The target is a DUF3601 domain-containing protein from a Gammaproteobacteria bacterium, possibly just one domain of the full protein. The binding site combines an exposed stretch of strand with the acidic face of a neighboring helix.

Target sequence: MFNKRRNKPMTNRKLMSEYYKPDGGVAKIYQVVNNLDERDAYYSIVYKDKDGVRIGTEDFPYKSIHYVEDAAENWTLGIKQLLHS

The binder is a nanobody of 124 residues, starting from this sequence: QVQLVESGGGLVQAGDSLRLACAASGITSSIHSMGWFRQAPGKEREYIARIFVVTGNTYYADSVKGRYTISRDNAKNTAYLQMNSLKPEDTANYYCAASNRLGFSLSERFYNYWGQGTQVTVSS

The predicted pose of the binder on its target:
Amino acid sequence: MFNKRRNKPMTNRKLMSEYYKPDGGVAKIYQVVNNLDERDAYYSIVYKDKDGVRIGTEDFPYKSIHYVEDAAENWTLGIKQLLHS
Amino acid sequence: QVQLVESGGGLVQAGDSLRLACAASGITSSIHSMGWFRQAPGKEREYIARIFVVTGNTYYADSVKGRYTISRDNAKNTAYLQMNSLKPEDTANYYCAASNRLGFSLSERFYNYWGQGTQVTVSS
């Protein structure tokens, strides 16, 4: 029986960029695609510390890749800080 | 600062090979990766290849994979792009780029330094 629900479990994501701090912390930028439709895509940053522990995630549903790369780099430079500190 | 100078462009026939060189000068110890982009008439600039300075790891866009090889001579701070089996659709301005950023990106924004470009024209 072909399922009519939209329970396909996942947005697919494509790694676009990695911006590293010198200590090894990283901001990973993903393009997140809903239902395999690139017109319904947005960018997300996953932040990890030097030990690989995820310390934050930030979604940018209406921003260009350029804006999101600025945010990631600003975090690696200490200009941008995560809000839950 | 870093300056990049490309050389080796020219006019060739389909099936020919060319080798591009990109010589880096200035404060080159800050460079972590070097790469090549190209821009065909009426198109946006396209990422083609890059090499990491320390590891030598390489990446190639699908459009050139198997035909192009990027390499680097660390002593000369020079990257090379060997282009084989050239096709008319490879006609473009080829730009060398370098980055002092740690990591990688498919985006031009990642690259701090750019050469002025060298024209490659492939006639049928």

Residues are numbered sequentially along each chain, without an antibody numbering scheme. Every structure here is a prediction, and every verdict on binding is computed from those structures rather than measured.

The nanobody initially engages through its CDR3 loop. Binder residues Leu102, Phe104 and Leu106 pair their backbones with the target strand at Tyr20, Glu18 and Met16, while binder Arg101 and Arg109 reach the helix. Each variant is built on the best design so far, called the parent. Swaps are always in the binder, and the partners named for them belong to the target.

We begin with Leu102Ile and Arg109Ile. Leu102 makes a backbone hydrogen bond with Tyr20. Arg109 forms salt bridges with Asp70 and Glu73, hydrogen-bonds to Tyr19 and lies against His66, Glu69 and Asp70. The variant badly underperforms the parent in silico, with no reliable binding arrangement. Isoleucine cannot pair with acidic side chains, which is a likely cause, though either swap could contribute.

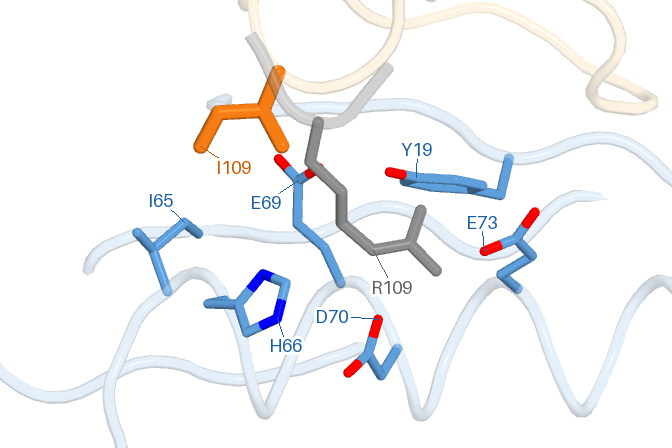
Arg109Ile near target Tyr19, His66, Glu69, Asp70 and Glu73, with the old side chain gray, the new one orange and target residues blue. Here and below, any dashes link polar atoms that lie close in one sampled model; only those that persist from model to model count as bonds in the text.

Met34Gln changes a CDR1 residue with no consistent target contact, while Ser105Gly removes a side chain that hydrogen-bonds to Ser17 and Glu69. The result is expected to be a much weaker binder, and its placement is uncertain. Glycine lacks the hydroxyl and may loosen the loop, but glutamine at the usually buried position 34 could also disturb the nanobody's core.

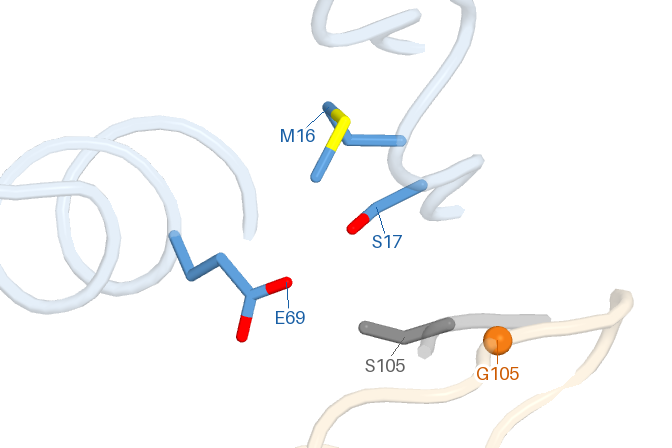
Ser105Gly, laid onto the parent's pose, with target Met16, Ser17 and Glu69.

Next come Arg101Lys and Leu102Tyr. Arg101 rests against Glu73 and forms a salt bridge with it, and Leu102 pairs with the Tyr20 backbone. In silico, this variant underperforms. Tyr102 keeps the backbone bond, and Lys101 still touches Glu73 but loses the salt bridge. Packing along the strand increases overall, while the hydrogen bonds from Ser107 to Glu69 and Arg109 to Tyr19 disappear. Positive charge alone may be insufficient at 101, although the two swaps cannot be separated.

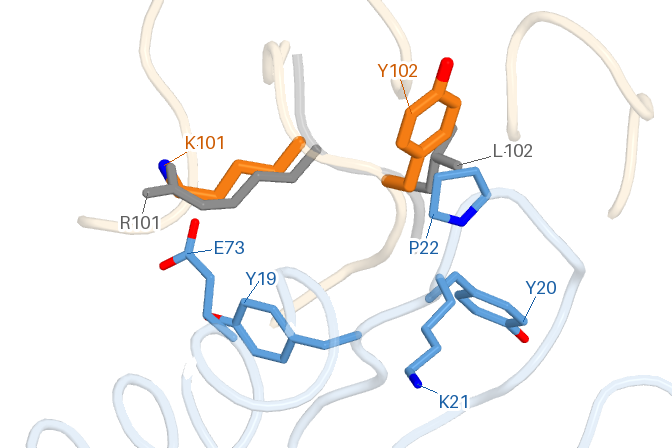
Leu102Tyr and Arg101Lys with target Tyr19, Tyr20, Pro22 and Glu73.

Leu102Arg and Ser105Arg replace the backbone partner of Tyr20 and the serine bridging Ser17 and Glu69. Predicted binding is far weaker, and no dependable complex emerges. A long arginine may not fit where serine sits between strand and helix, even with an acidic neighbor.

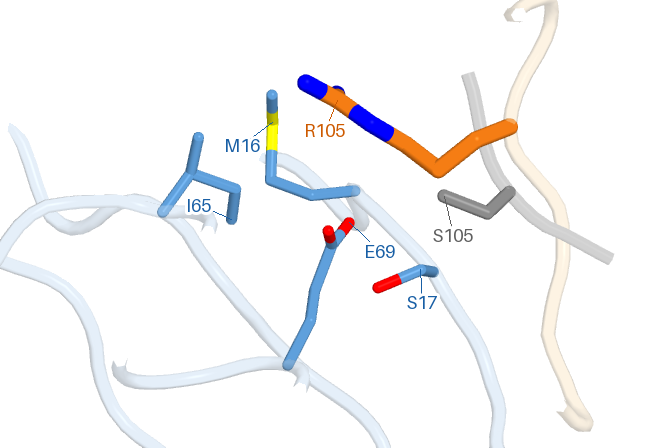
Ser105Arg with target Met16, Ser17, Ile65 and Glu69.

Phe104Asn and Phe110Leu remove two aromatic rings. Phe104 pairs with the Glu18 backbone, and Phe110 leans on Tyr19. This design underperforms by a wide margin in silico and finds no convincing position on the target. Both replacements are smaller, so lost packing surface is a reasonable explanation.

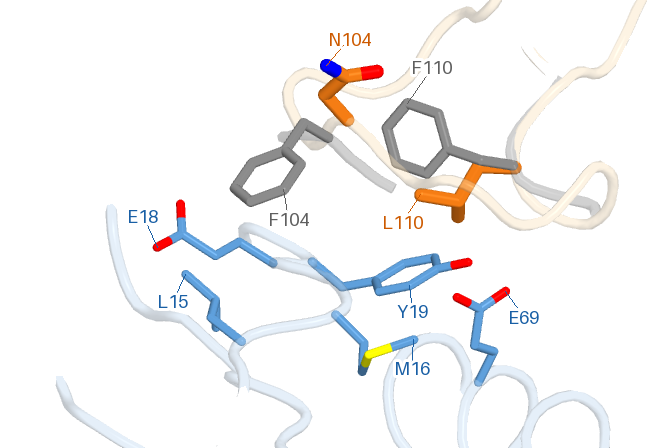
Phe104Asn and Phe110Leu, laid onto the parent's pose, with target Leu15, Met16, Glu18 and Tyr19.

Arg101Asn, on its own, changes the residue salt-bridged to Glu73. A much weaker binder is expected, and the model cannot place it with confidence. Asparagine is short and neutral, so the loss probably reflects a need for both reach and charge here.

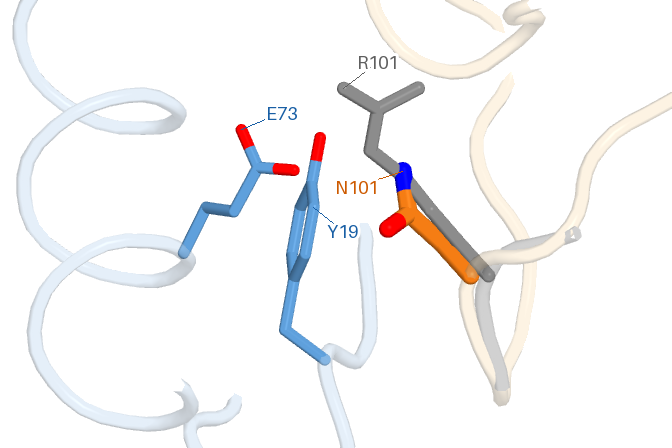
Arg101Asn with target Tyr19 and Glu73.

Leu106Phe alters the backbone partner of Met16, and Phe110Leu again replaces the ring against Tyr19. The pair underperforms heavily in silico, leaving no trustworthy contacts to inspect. Both variants containing Leu110 have now fared poorly, which casts suspicion on that swap without isolating it.

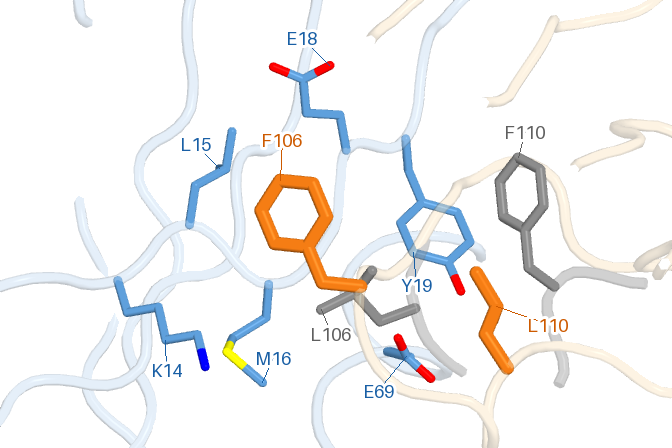
Leu106Phe and Phe110Leu with target Leu15, Met16, Glu18 and Tyr19.

Phe104Trp, Ser105Gln, Leu106Tyr and Ser107Pro rewrite a continuous stretch of CDR3. The old residues supply backbone bonds to Glu18 and Met16 and side-chain hydrogen bonds to Ser17 and Glu69. The variant is expected to bind far more weakly, and its docking is unresolved. Proline may distort the loop and glutamine may crowd position 105, but no individual swap can be blamed.

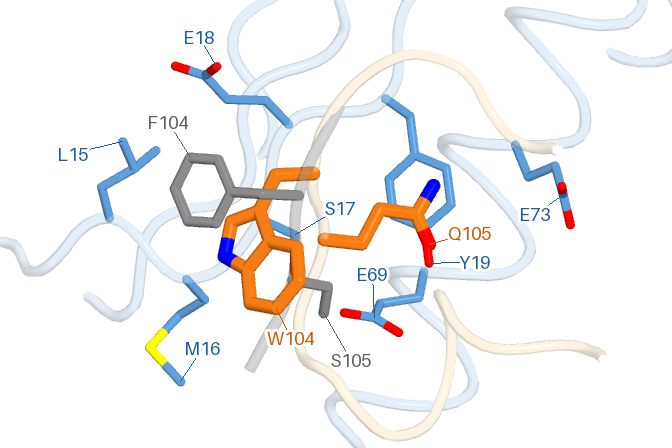
Phe104Trp and Ser105Gln, laid onto the parent's pose, with target Met16, Ser17, Glu18 and Glu69.

Arg109Val replaces only the arginine that spans Tyr19 and the helix acids Asp70 and Glu73. It falls far below the parent in silico, with no credible bound structure. This single swap shows that the position matters, presumably because valine offers neither length nor charge.

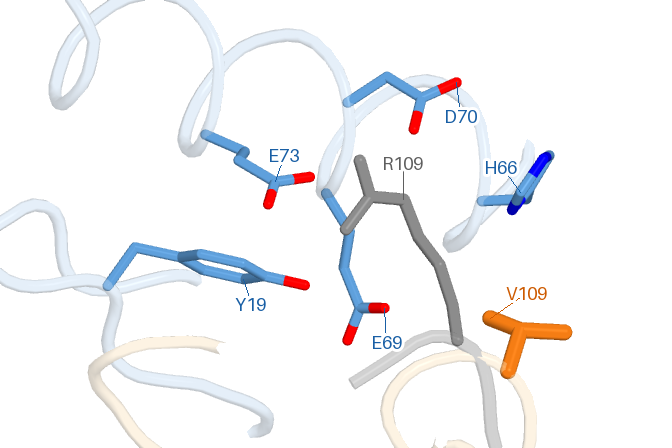
Arg109Val with target Tyr19, His66, Asp70 and Glu73.

Ser105Gly returns alongside Arg109Leu, changing the serine at Ser17 and Glu69 and the arginine at Asp70 and Glu73. The expectation is a much weaker binder, again without a settled position. Both swaps remove polar links to the helix, and the valine result suggests that losing Arg109 could be enough.

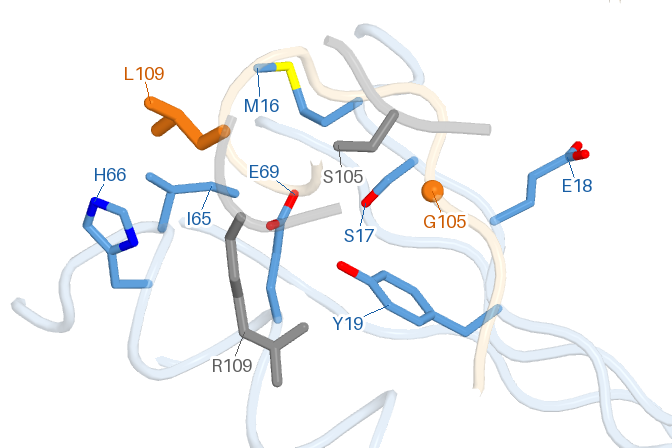
Arg109Leu and Ser105Gly with target Ser17, Tyr19, His66 and Glu69.

Leu106Val and Ser107Tyr change neighbors: Leu106 pairs with the Met16 backbone, and Ser107 hydrogen-bonds to Glu69. This variant outperforms the parent in silico and takes its place. Val106 keeps the backbone bond and adds packing against Met16. Tyr107 gives up the hydrogen bond but covers Met16, Ile65 and Glu69, while Phe104 gains contact with Met16 and Ser17. Valine favors strand geometry and tyrosine can bury a hydrophobic patch, so both plausibly help.

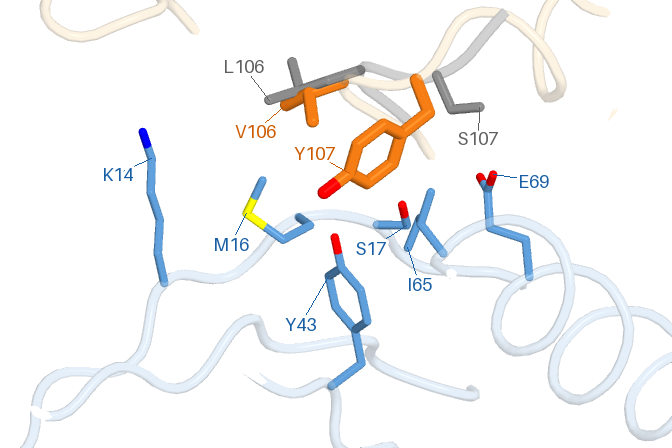
Ser107Tyr and Leu106Val with target Met16, Tyr43, Ile65 and Glu69.

Leu102Arg is now tried alone. In the new parent, Leu102 bonds to the Tyr20 backbone and packs against Tyr20 and Pro22. Predicted binding is essentially unchanged, so the parent stays. Arg102 retains the backbone bond and Pro22 contact but no longer packs against Tyr20, and Arg109 loses its packing against Asp70. A backbone interaction can survive a very different side chain, which may explain the tolerance. It also points toward Ser105Arg as the trouble in the earlier double-arginine variant.

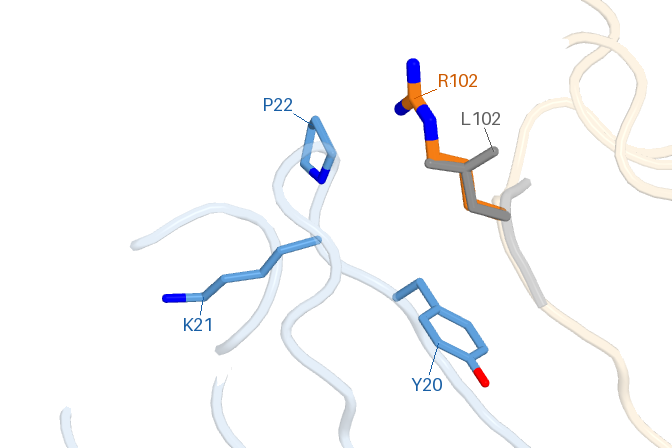
Leu102Arg with target Tyr20, Lys21 and Pro22.

Arg109Met revisits the residue that bonds to Tyr19 and pairs with Asp70 and Glu73. It is expected to be a weaker binder than the parent. Met109 lies against His66 and Glu69, but the salt bridges and hydrogen bond are gone. Its flexible chain seems to mimic arginine's stem without replacing the charged tip. The drop is milder than with valine, although the parents differ.

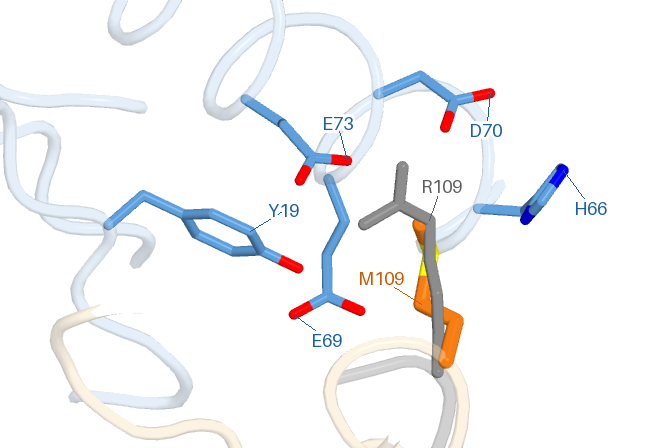
Arg109Met with target Tyr19, His66, Glu69, Asp70 and Glu73.

Phe110Val shrinks the side chain resting on Tyr19. In silico it underperforms severely, and the complex becomes uncertain. Together with the leucine variants, this suggests that Tyr19 needs a broad aromatic partner and that hydrophobicity alone is insufficient.

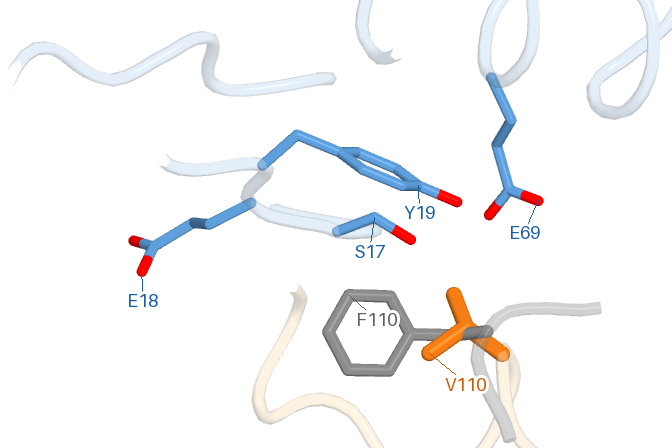
Phe110Val with target Ser17, Glu18, Tyr19 and Glu69.

Phe104Ile and Tyr107Trp alter two packing residues. Phe104 lies along the strand from Leu15 to Glu18, and Tyr107 covers Met16, Ile65 and Glu69. The design is predicted to be a far weaker binder. Ile104 keeps the backbone bond but packs only against Glu18, and Trp107 touches only Glu69. Arg101 and Arg109 also lose contacts. Uncovering Met16 and its hydrophobic neighbors is a likely cost, and the larger ring at 107 does not bring more coverage.

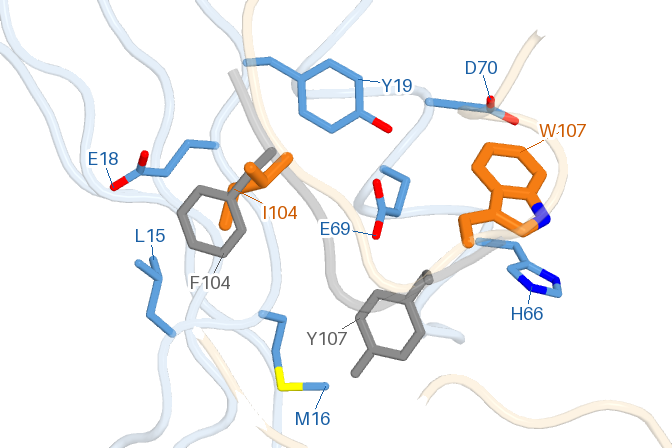
Tyr107Trp and Phe104Ile with target Leu15, Met16, Glu18 and Glu69.

Gly103Ala, Ser105Thr, Tyr107Lys and Phe110Ser arrive together. Gly103 only grazes Glu18 and Tyr20, Ser105 bonds to Ser17 and Glu69, Tyr107 covers the Met16 patch, and Phe110 meets Tyr19. The combination greatly underperforms in silico and yields no reliable interface. Losing Phe110 could account for that, so little is learned about the other swaps.

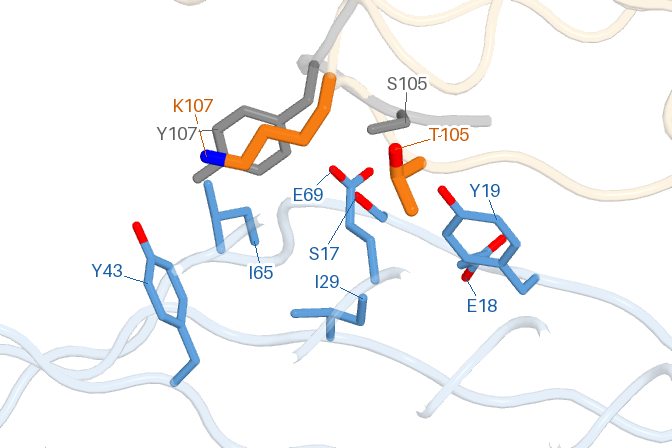
Ser105Thr and Tyr107Lys, laid onto the parent's pose, with target Ser17, Tyr43, Ile65 and Glu69.

Arg101Lys is paired with Gly103Tyr, changing the salt-bridge partner of Glu73 and the glycine beside Glu18 and Tyr20. Much weaker binding is expected, with no clear docking position. Lysine earlier appeared in a variant with a more moderate loss, so tyrosine may add a clash or disrupt a bend that needs glycine.

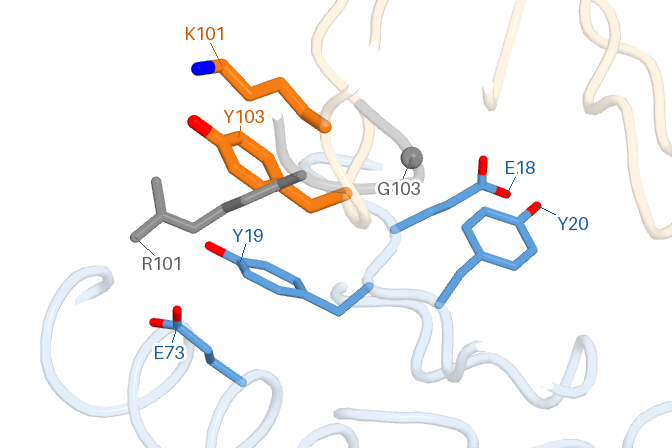
Gly103Tyr and Arg101Lys with target Glu18, Tyr19, Tyr20 and Glu73.

Ile31Leu in CDR1, Val54Asp and Tyr59Lys in CDR2, and Leu102Arg come next. Of the old residues, only Leu102 consistently touches the target, at Tyr20 and Pro22. The variant is expected to be a stronger binder and becomes the parent, carrying all four swaps. Leu31 and Asp54 make no regular contact, Lys59 brushes Leu15 and Glu18, and Arg102 keeps the backbone bond and packs against Tyr20. Elsewhere, Phe52 meets Tyr20, Arg101 meets Tyr19 and Tyr107 hydrogen-bonds to Tyr43, while Arg109 loses packing against Asp70. Since Leu102Arg alone is neutral, the other swaps probably contribute, perhaps by adjusting how the loops sit, but the contacts do not identify which.

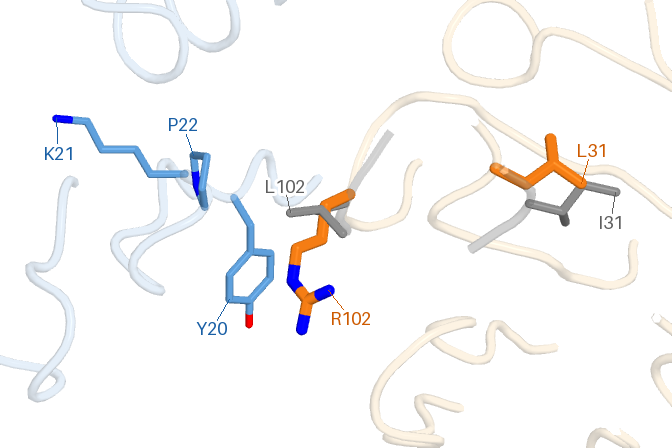
Leu102Arg and Ile31Leu with target Tyr20, Lys21 and Pro22.

Phe104Trp, by itself, enlarges the ring that runs from Leu15 to Glu18 and whose backbone pairs with Glu18. It outperforms the parent in silico and is kept. Trp104 preserves those contacts and adds a hydrogen bond to Glu18 and a backbone-mediated one with Ser17. Arg102 gains contact with Pro22, although the links from Arg101 to Tyr19, Ser105 to Glu69 and Tyr107 to Tyr43 are lost. The indole probably helps by combining a broad surface with a hydrogen-bond donor. Its earlier poor showing likely came from the accompanying swaps or the different parent.

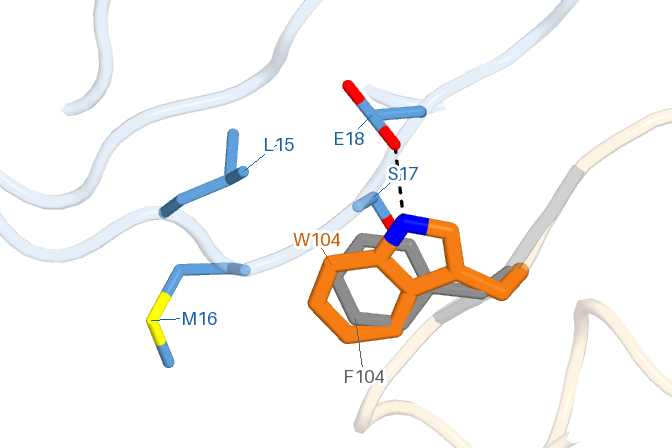
Phe104Trp with target Leu15, Met16, Ser17 and Glu18.

This is the best design overall, with a confidently modeled interface, and it is expected to be a far stronger binder than the starting nanobody. It carries Ile31Leu, Val54Asp, Tyr59Lys, Leu102Arg, Phe104Trp, Leu106Val and Ser107Tyr.

Final sequence: QVQLVESGGGLVQAGDSLRLACAASGITSSLHSMGWFRQAPGKEREYIARIFVDTGNTKYADSVKGRYTISRDNAKNTAYLQMNSLKPEDTANYYCAASNRRGWSVYERFYNYWGQGTQVTVSS

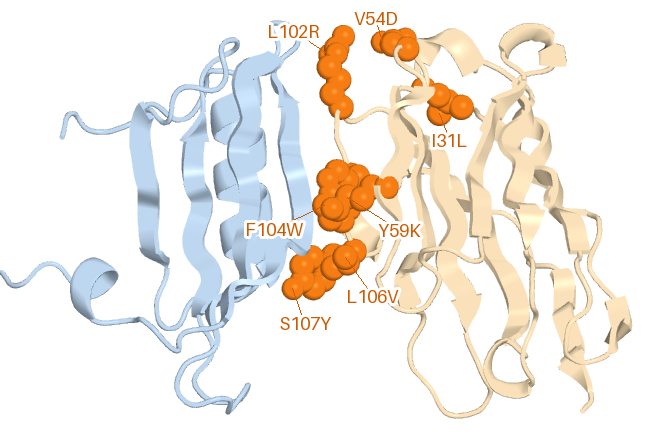
The final complex, with the target pale blue, the binder pale orange and side chains that differ from the start shown as orange spheres.

For this target, the predictions favor a CDR3 whose backbone pairs with the strand through binder positions 102, 104 and 106. Position 102 accepts leucine or arginine, while 104 does best with a large aromatic, especially tryptophan. Val106 and Tyr107, favored as a pair, cover the target's hydrophobic patch at Met16 and Ile65. Binder Phe110 supplies a ring for target Tyr19, and Phe52 adds packing against Tyr20. Facing the helix, arginine is preferred at both 101 and 109, which in the final model pair with Glu73 and Asp70 respectively.

The predictions argue against neutral replacements for those two arginines and against smaller, nonaromatic side chains at 104 or 110. Lysine at 101 also looks unfavorable, and Gly103 and Ser105 are best retained, though these changes are only ever tested alongside other swaps.